Student: The target is a secreted protein from Fusarium.

Its sequence: MRFTGITAVFLAALVTDHVHANERCTNQLTNDWSRRYEAWSNSWVPNVDAVCGNLWSNLGQYPECAGVNDQYCGYDNGGSSLVWAFTTGSGCEARSVMDSWYWATKNQWGNIDCRQG

The starting minibinder: GPKKSYTVRLEVIVSYLDEDGNVEFEGPPRVNTFEVEAESEEEIIEFVFDNPFEIAAALYSGEKITGLDPEKLPEPPPPNIPYLVTITIEIEEN

Here is the predicted structure of the unmutated complex.
């Protein structure tokens, strides 16, 4: 029986073009222990249930973001955008939310920036 | 050549860089274990080295990798800041 273990590191090539605080995402401390995130897509999302599932799954991989309440993921009132909203621990960093969105949506319906300006 | 059965464990960590090239933020590890038939361990390693960003996109989007077909991997989304993909490949011949 053979066992092979290799670790490799790969750099993504980039265009650095956006630091837009609160780009389709709001981030507000609700009290000393809780933080509210609300994010939305730039366009209609056809498979909203699947994308929402991916969003919750990705968010749950960040320990500081794993417990949520007052959560919603689905179409907005007008049916034009996906809305992803939740309250979580105050230690849930904006970057964790942004990374959850980026990978779950595959950047298909706009990226978000939840950092405060 | 003859195909052999392997168990492959991929662990992916995405690390985001600041302006100075230092790690600013690191995502949690994502792990995918699958069985595959291949002619050699080198075929598995080559698959990973040829498709590191697609593999990261799959694991960070909650998709599962079940074989060595790059056509089944998602396109990586265009990055908005620089990041590193660290992949650990563990291969055991069954």
């Amino acid at each position: 029986m053979r066992f092979t273990g290799i670790t490799a590191v790969f750099l993504a090539a980039l265009v650095t073009d956006h630091v837009h605080a609160n780009e389709r995402c709001t981030n507000q401390l609700t009290n000393d222990w809780s933080r509210r995130y609300e994010a939305w897509s730039n366009s209609w999302v056809p498979n909203v249930d699947a994308v929402c599932g991916n969003l919750w799954s990705n968010l749950g991989q960040y320990p500081e973001c794993a417990g949520v309440n007052d959560q919603y993921c689905g179409y907005d009132n007008g049916g034009s955008s996906l809305v992803w909203a939740f309250t979580t621990g105050s230690g849930c960093e904006a970057r964790s939310v942004m990374d959850s969105w980026y990978w779950a949506t595959k950047n298909q319906w706009g990226n978000i920036d939840c950092r405060q300006g | 050549g003859p195909k052999k059965s392997y168990t492959v464990r991929l662990e992916v960590i995405v690390s985001y860089l600041d302006e100075d090239g230092n790690v600013e933020f690191e995502g949690p590890p994502r792990v995918n274990t699958f069985e595959v038939e291949a002619e050699s361990e080198e075929e598995i390693i080559e698959f990973v080295f040829d498709n590191p960003f697609e593999i990261a996109a799959a694991l960070y989007s909650g998709e599962k990798i079940t074989g060595l077909d790059p056509e089944k991997l998602p396109e990586p989304p265009p990055p908005n800041i620089p990041y590193l993909v660290t992949i650990t490949i563990e291969i055991e011949e069954n």

All the structures and outcomes we discuss are computed, and none is measured in the laboratory.

The first candidate carries P28A. What does that replacement do?

Tutor: P28, in a binder loop, rests against target Q61 and Y62. With alanine there, the design ranks far higher and becomes the reference for the next replacement. A28 keeps both contacts and adds a backbone hydrogen bond to Y62, probably because alanine has the amide hydrogen that proline lacks. Binder R30 and Y60 also pick up target D99, while binder F25 loses it.

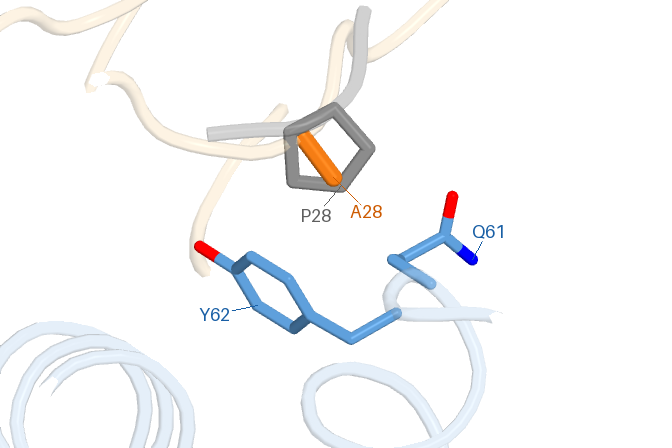
P28A beside target Q61 and Y62, with the old side chain in gray, the new one in orange and the target's residues in blue. The close-ups each come from a single predicted structure, whose polar contacts are dashed; some don't hold up in repeat predictions, and the text doesn't count them.

Student: What about another loop proline, with P77K?

Tutor: Binder P77 nestles against target Y102, W103 and K106, and its backbone hydrogen-bonds to Y102. This candidate is a far poorer predicted binder, so proline stays. The lysine touches target K106 and N107 but loses both aromatic residues. A compact ring likely suits that surface better than a flexible, positive chain next to another lysine.

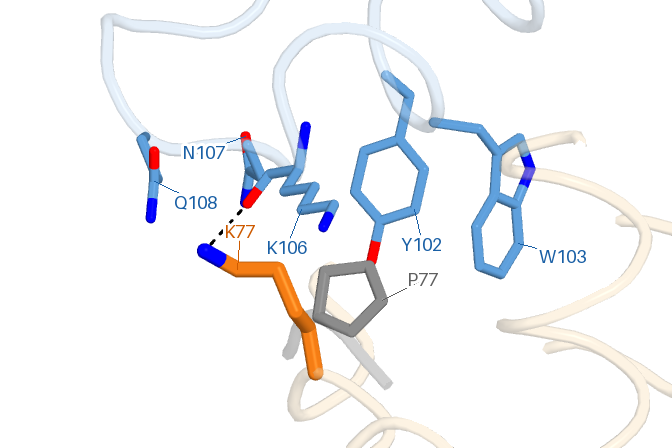
P77K with target Y102, W103, K106 and N107.

Student: How does N94L fare?

Tutor: N94 ends the binder chain and has no lasting contact with the target. The ranking is about the same, and the reference stands. Leucine finds no steady partner either, so its hydrophobic surface seems to go unused.

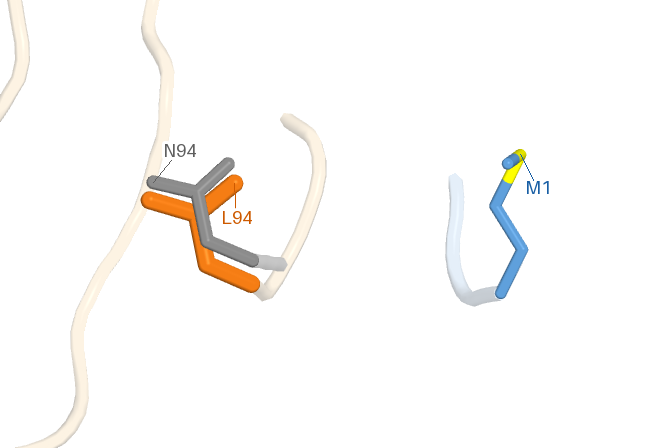
N94L shown with target M1.

Student: And E41D+I91F together?

Tutor: E41, in the binder's first helix, hydrogen-bonds to target T4, and I91, in its fourth strand, pairs with the backbone of that same residue. The candidate ranks about level with the reference and is not kept. The shorter D41 loses its contact, while F91 keeps the pairing, leans on T4 and adds a backbone bond to target F3. The loss and gains may cancel, or each may matter little.

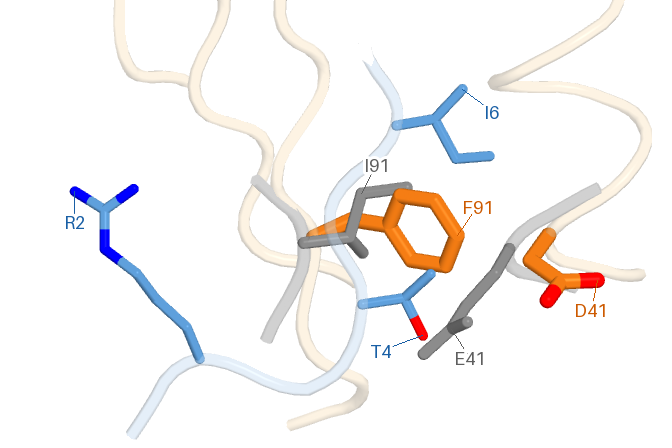
E41D+I91F with target R2, T4 and I6.

Student: What happens with E24D+A28P?

Tutor: E24, in the binder's second strand, lies against target R95 and forms a salt bridge with it, while A28 touches target Q61 and Y62 and hydrogen-bonds to the latter. The pair ranks lower and is dropped. D24 retains the salt bridge without the packing. Restoring proline removes the bond to Y62, along with the contacts of binder R30 and Y60 with target D99. Since P28A alone helps so much, its reversal is the likely cause, although the share of E24D is unknown.

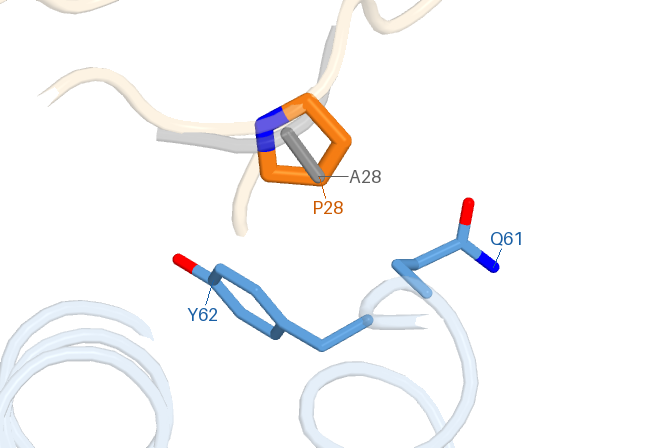
A28P beside target Q61 and Y62.

Student: Does reversing a charge with E90R matter?

Tutor: E90, on the binder's fourth strand, leans on target F3. Predicted binding is essentially unchanged, so we keep glutamate. Arginine only grazes target T4 and G5. Neither residue makes a salt bridge, which may be why either charge is tolerated.

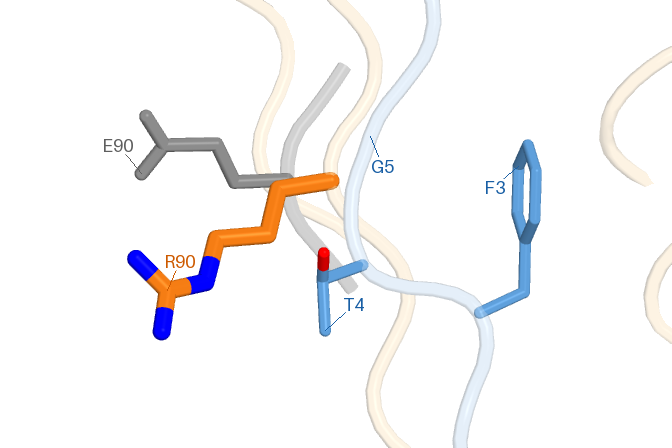
E90R with target F3, T4 and G5.

Student: What does E63Q+I91T do?

Tutor: Binder loop residue E63 forms a salt bridge with target K106, and binder I91 pairs with target T4. This candidate ranks much like the reference, which stays. Glutamine gives up the bridge, and binder S61 loses its hydrogen bond to the backbone of target W103. T91 preserves the pairing, presumably because a bond between backbones asks little of the side chain here.

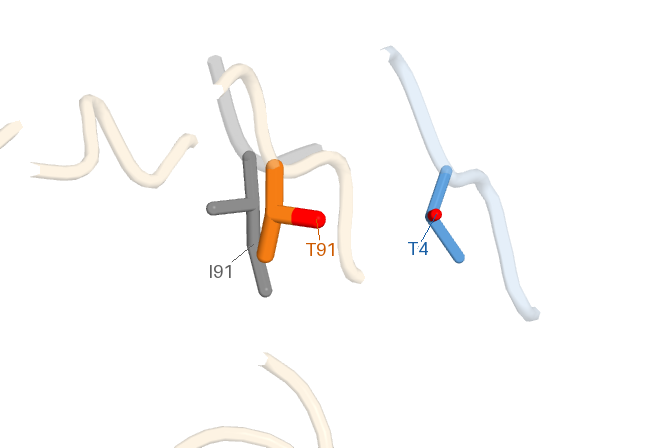
I91T beside target T4.

Student: And E63S on its own?

Tutor: It replaces the same salt-bridge partner of target K106. Again the rank hardly moves, and the replacement is set aside. Serine holds no steady contact, and the bond from binder S61 to target W103 disappears once more. The bridge appears dispensable, perhaps because water competes well for charges at a protein surface.

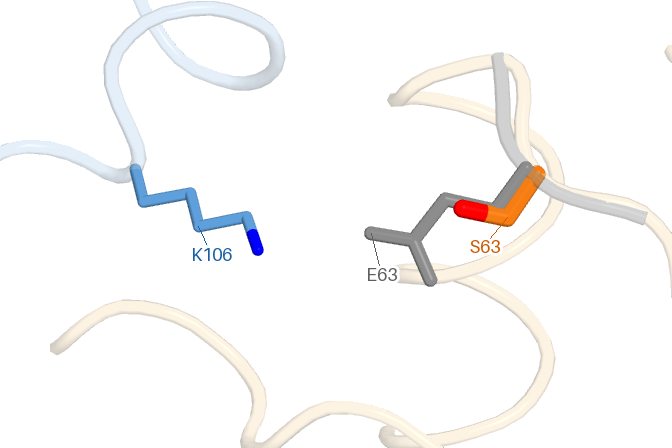
E63S shown with target K106.

Student: How about F25V+I87N?

Tutor: F25, in the binder's second strand, sits against target Y62, R95 and S96. I87, in the fourth, pairs with the backbone of target A8 and touches target F10. The result is a much poorer predicted binder, and it is discarded. Its placement on the target is too uncertain to describe new contacts. Shrinking an aromatic residue and putting a polar one beside F10 could each be costly, but their effects cannot be separated.

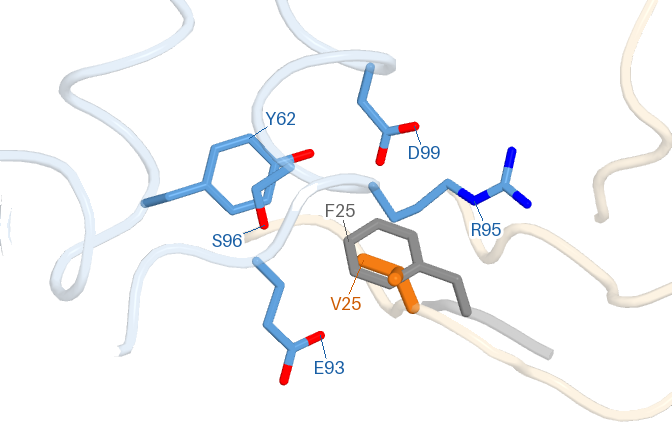
F25V with target Y62, R95, S96 and D99.

Student: What comes of R30M+Y83K?

Tutor: R30, in the binder's third strand, touches target Q61 and forms a salt bridge with target D99. Y83, in the fourth, pairs with the backbone of target A12 and packs against A12 and W103. This candidate ranks far lower, leaving the reference in place. No reliable bound arrangement emerges, so contacts cannot explain the drop, and neither replacement can take the blame alone.

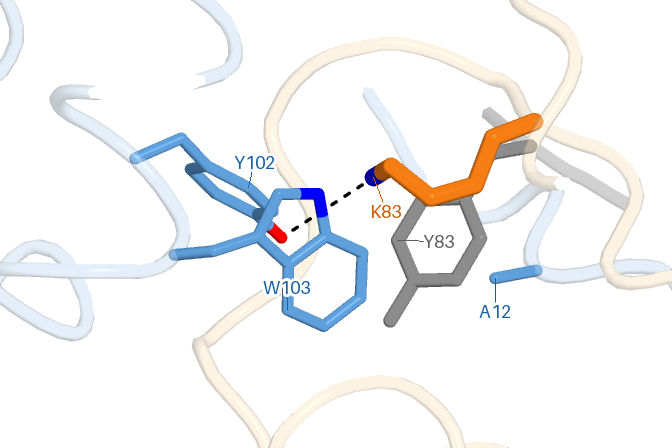
Y83K with target A12, Y102 and W103.

Student: What if position 28 grows, with A28L?

Tutor: Binder A28 has its contacts with target Q61 and Y62, including the backbone bond to Y62. Leucine makes a far poorer predicted binder, so alanine remains. L28 still touches both residues, but the hydrogen bond is gone, and binder R30 comes away from Q61. Leucine does have an amide hydrogen, so its bulk probably holds the loop out of bonding position. This site seems to need both a free amide and a small side chain.

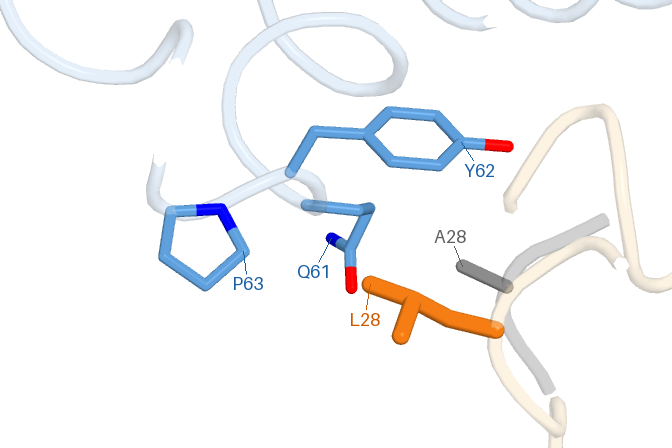
A28L beside target Q61, Y62 and P63.

Student: What is the effect of S61F?

Tutor: S61, in the binder's second helix, hydrogen-bonds to target K106 and to the backbone of target W103. The candidate is a better predicted binder and becomes the reference. Phenylalanine trades those bonds for packing against both residues, and covering the tryptophan ring and the lysine's hydrocarbon stem plausibly outweighs the loss. Other contacts shift too: binder F25 regains target D99, binder N80 bonds to target N111, and binder R30 loses its bridge to D99.

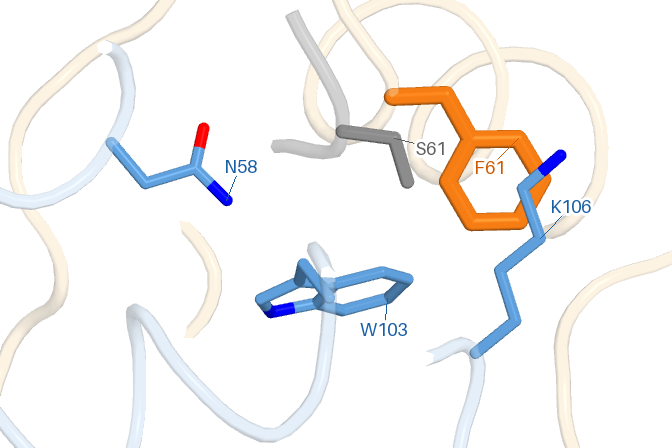
S61F with target N58, W103 and K106.

Student: Where does F49M+Y83G land?

Tutor: F49, in the binder's first helix, covers target A8 and F10, while binder Y83 now touches just target A12 and pairs with its backbone. The candidate ranks about even with the new reference and is not adopted. Methionine keeps both contacts of F49, and glycine keeps the backbone bond while losing the packing. Neither aromatic ring seems essential in this setting.

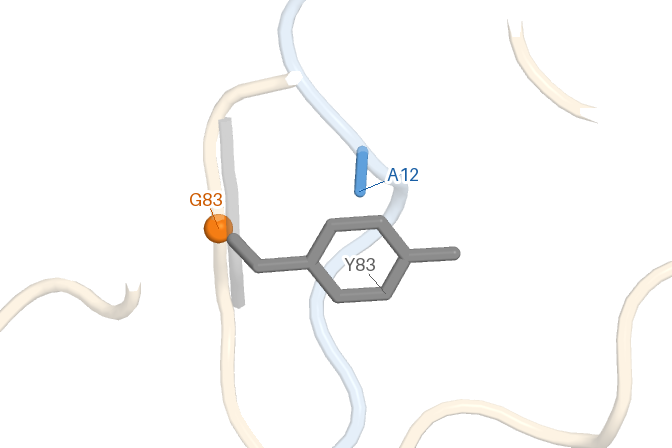
Y83G beside target A12.

Student: And T88D?

Tutor: T88, on the binder's fourth strand, hydrogen-bonds to target T7. There is no real change in rank, so threonine stays. Aspartate also bonds to T7, which suggests that either short polar side chain can do the job.

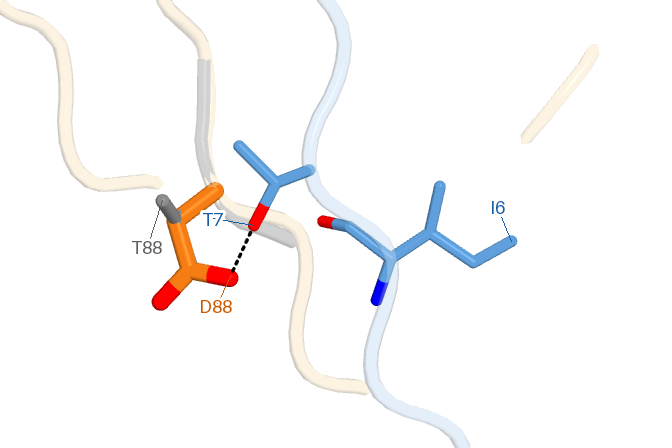
T88D with target I6 and T7.

Student: What does P78A+I81G bring?

Tutor: Both lie in the binder loop before the fourth strand. The backbone of P78 hydrogen-bonds to target Y102 and N107, while I81 only brushes target L14 and T16. The pair ranks higher and is carried forward as the reference. A78 keeps both bonds, and G81 just skims target V15. Elsewhere, binder E92 gains a contact with target M1, and binder Y16 loses its bonds to target D99 and W103. These contacts do not explain the gain. A more flexible loop may settle more easily, but neither replacement can be credited alone.

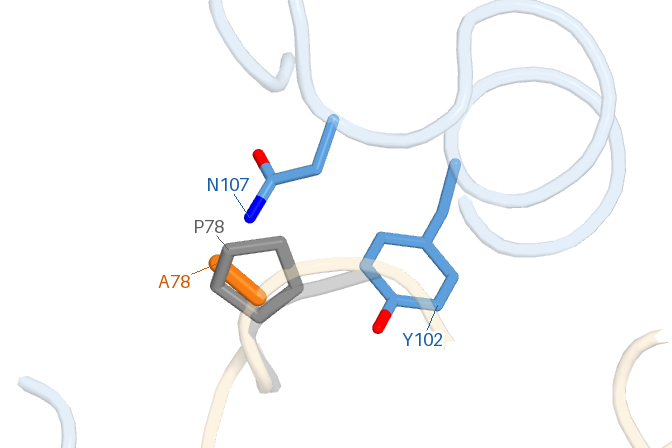
P78A beside target Y102 and N107.

Student: How does L84I compare?

Tutor: L84, on the binder's fourth strand, lies against target V9 and L11. The candidate is a comparable predicted binder, and leucine is retained. Isoleucine meets the same residues, as one might expect from a hydrophobic side chain of equal size.

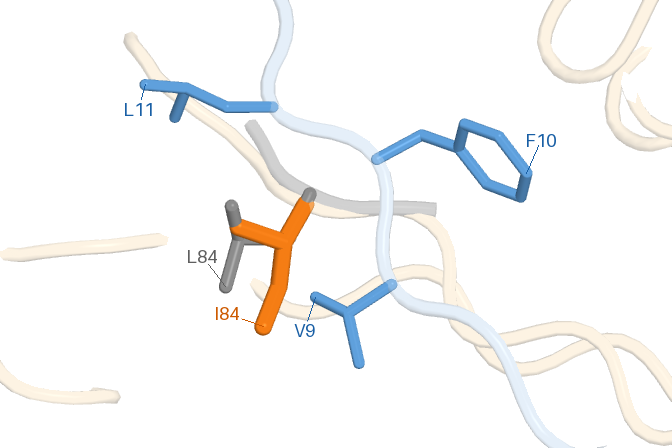
L84I with target V9, F10 and L11.

Student: What about F49L?

Tutor: Binder F49 rests on target A8 and F10. With leucine the design ranks about the same, so the reference holds. L49 touches only F10, binder I87 loses its contact with that residue, and binder Y16 regains a bond to target W103. As with methionine, a different hydrophobic side chain appears to be enough.

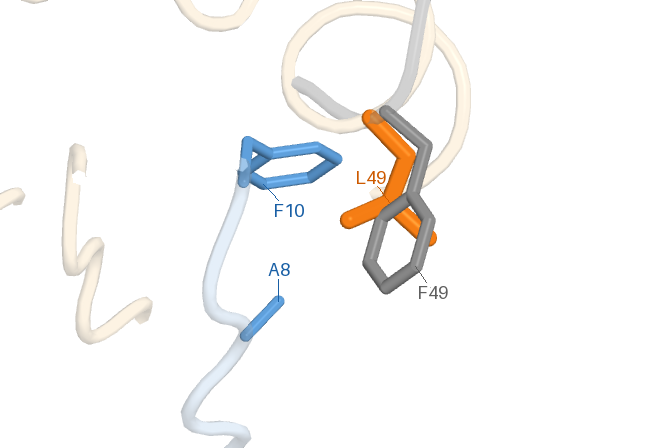
F49L beside target A8 and F10.

Student: Which design comes out best overall?

Tutor: The one carrying P28A+S61F+P78A+I81G. It ranks far higher than the starting design, and its interface is predicted with confidence.

Its sequence: GPKKSYTVRLEVIVSYLDEDGNVEFEGAPRVNTFEVEAESEEEIIEFVFDNPFEIAAALYFGEKITGLDPEKLPEPPAPNGPYLVTITIEIEEN

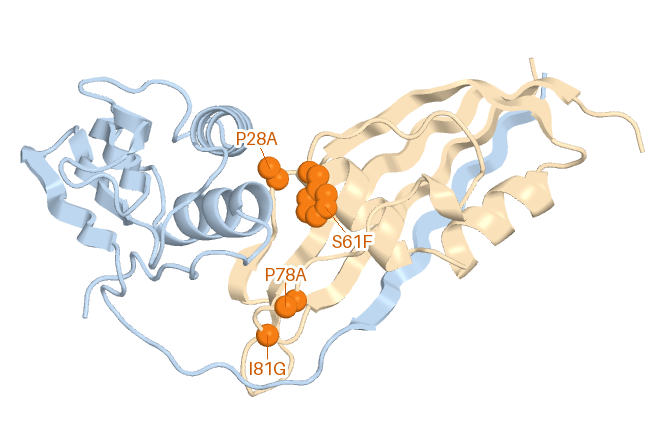
The whole final complex, with the target in pale blue, the binder in pale orange and the side chains that differ from the start as orange spheres.

Student: So what does this target want from a binder?

Tutor: The predictions favor a binder that holds two regions. One is the target's N-terminal strand, from R2 to A12, which pairs backbone to backbone with binder residues 83 to 93. Hydrophobic binder side chains at 45, 49, 52, 53, 84 and 87 cover its nonpolar residues, especially F10. This region accepts similar residues at binder positions 49 and 84, a short polar one at 88 and broader changes at 90 and 91.

The other region is the surface around target Y62, R95, Y102, W103 and K106. Here the predictions favor a small residue with a free backbone amide at binder position 28, proline at 77 and an aromatic ring at 61 against target W103 and K106. They also favor alanine at 78 with glycine at 81, as a pair, while the salt bridge from binder position 63 looks optional.

They argue against proline or leucine at 28 and lysine at 77. They also disfavor F25V+I87N and R30M+Y83K, though which member of each pair does the harm remains open.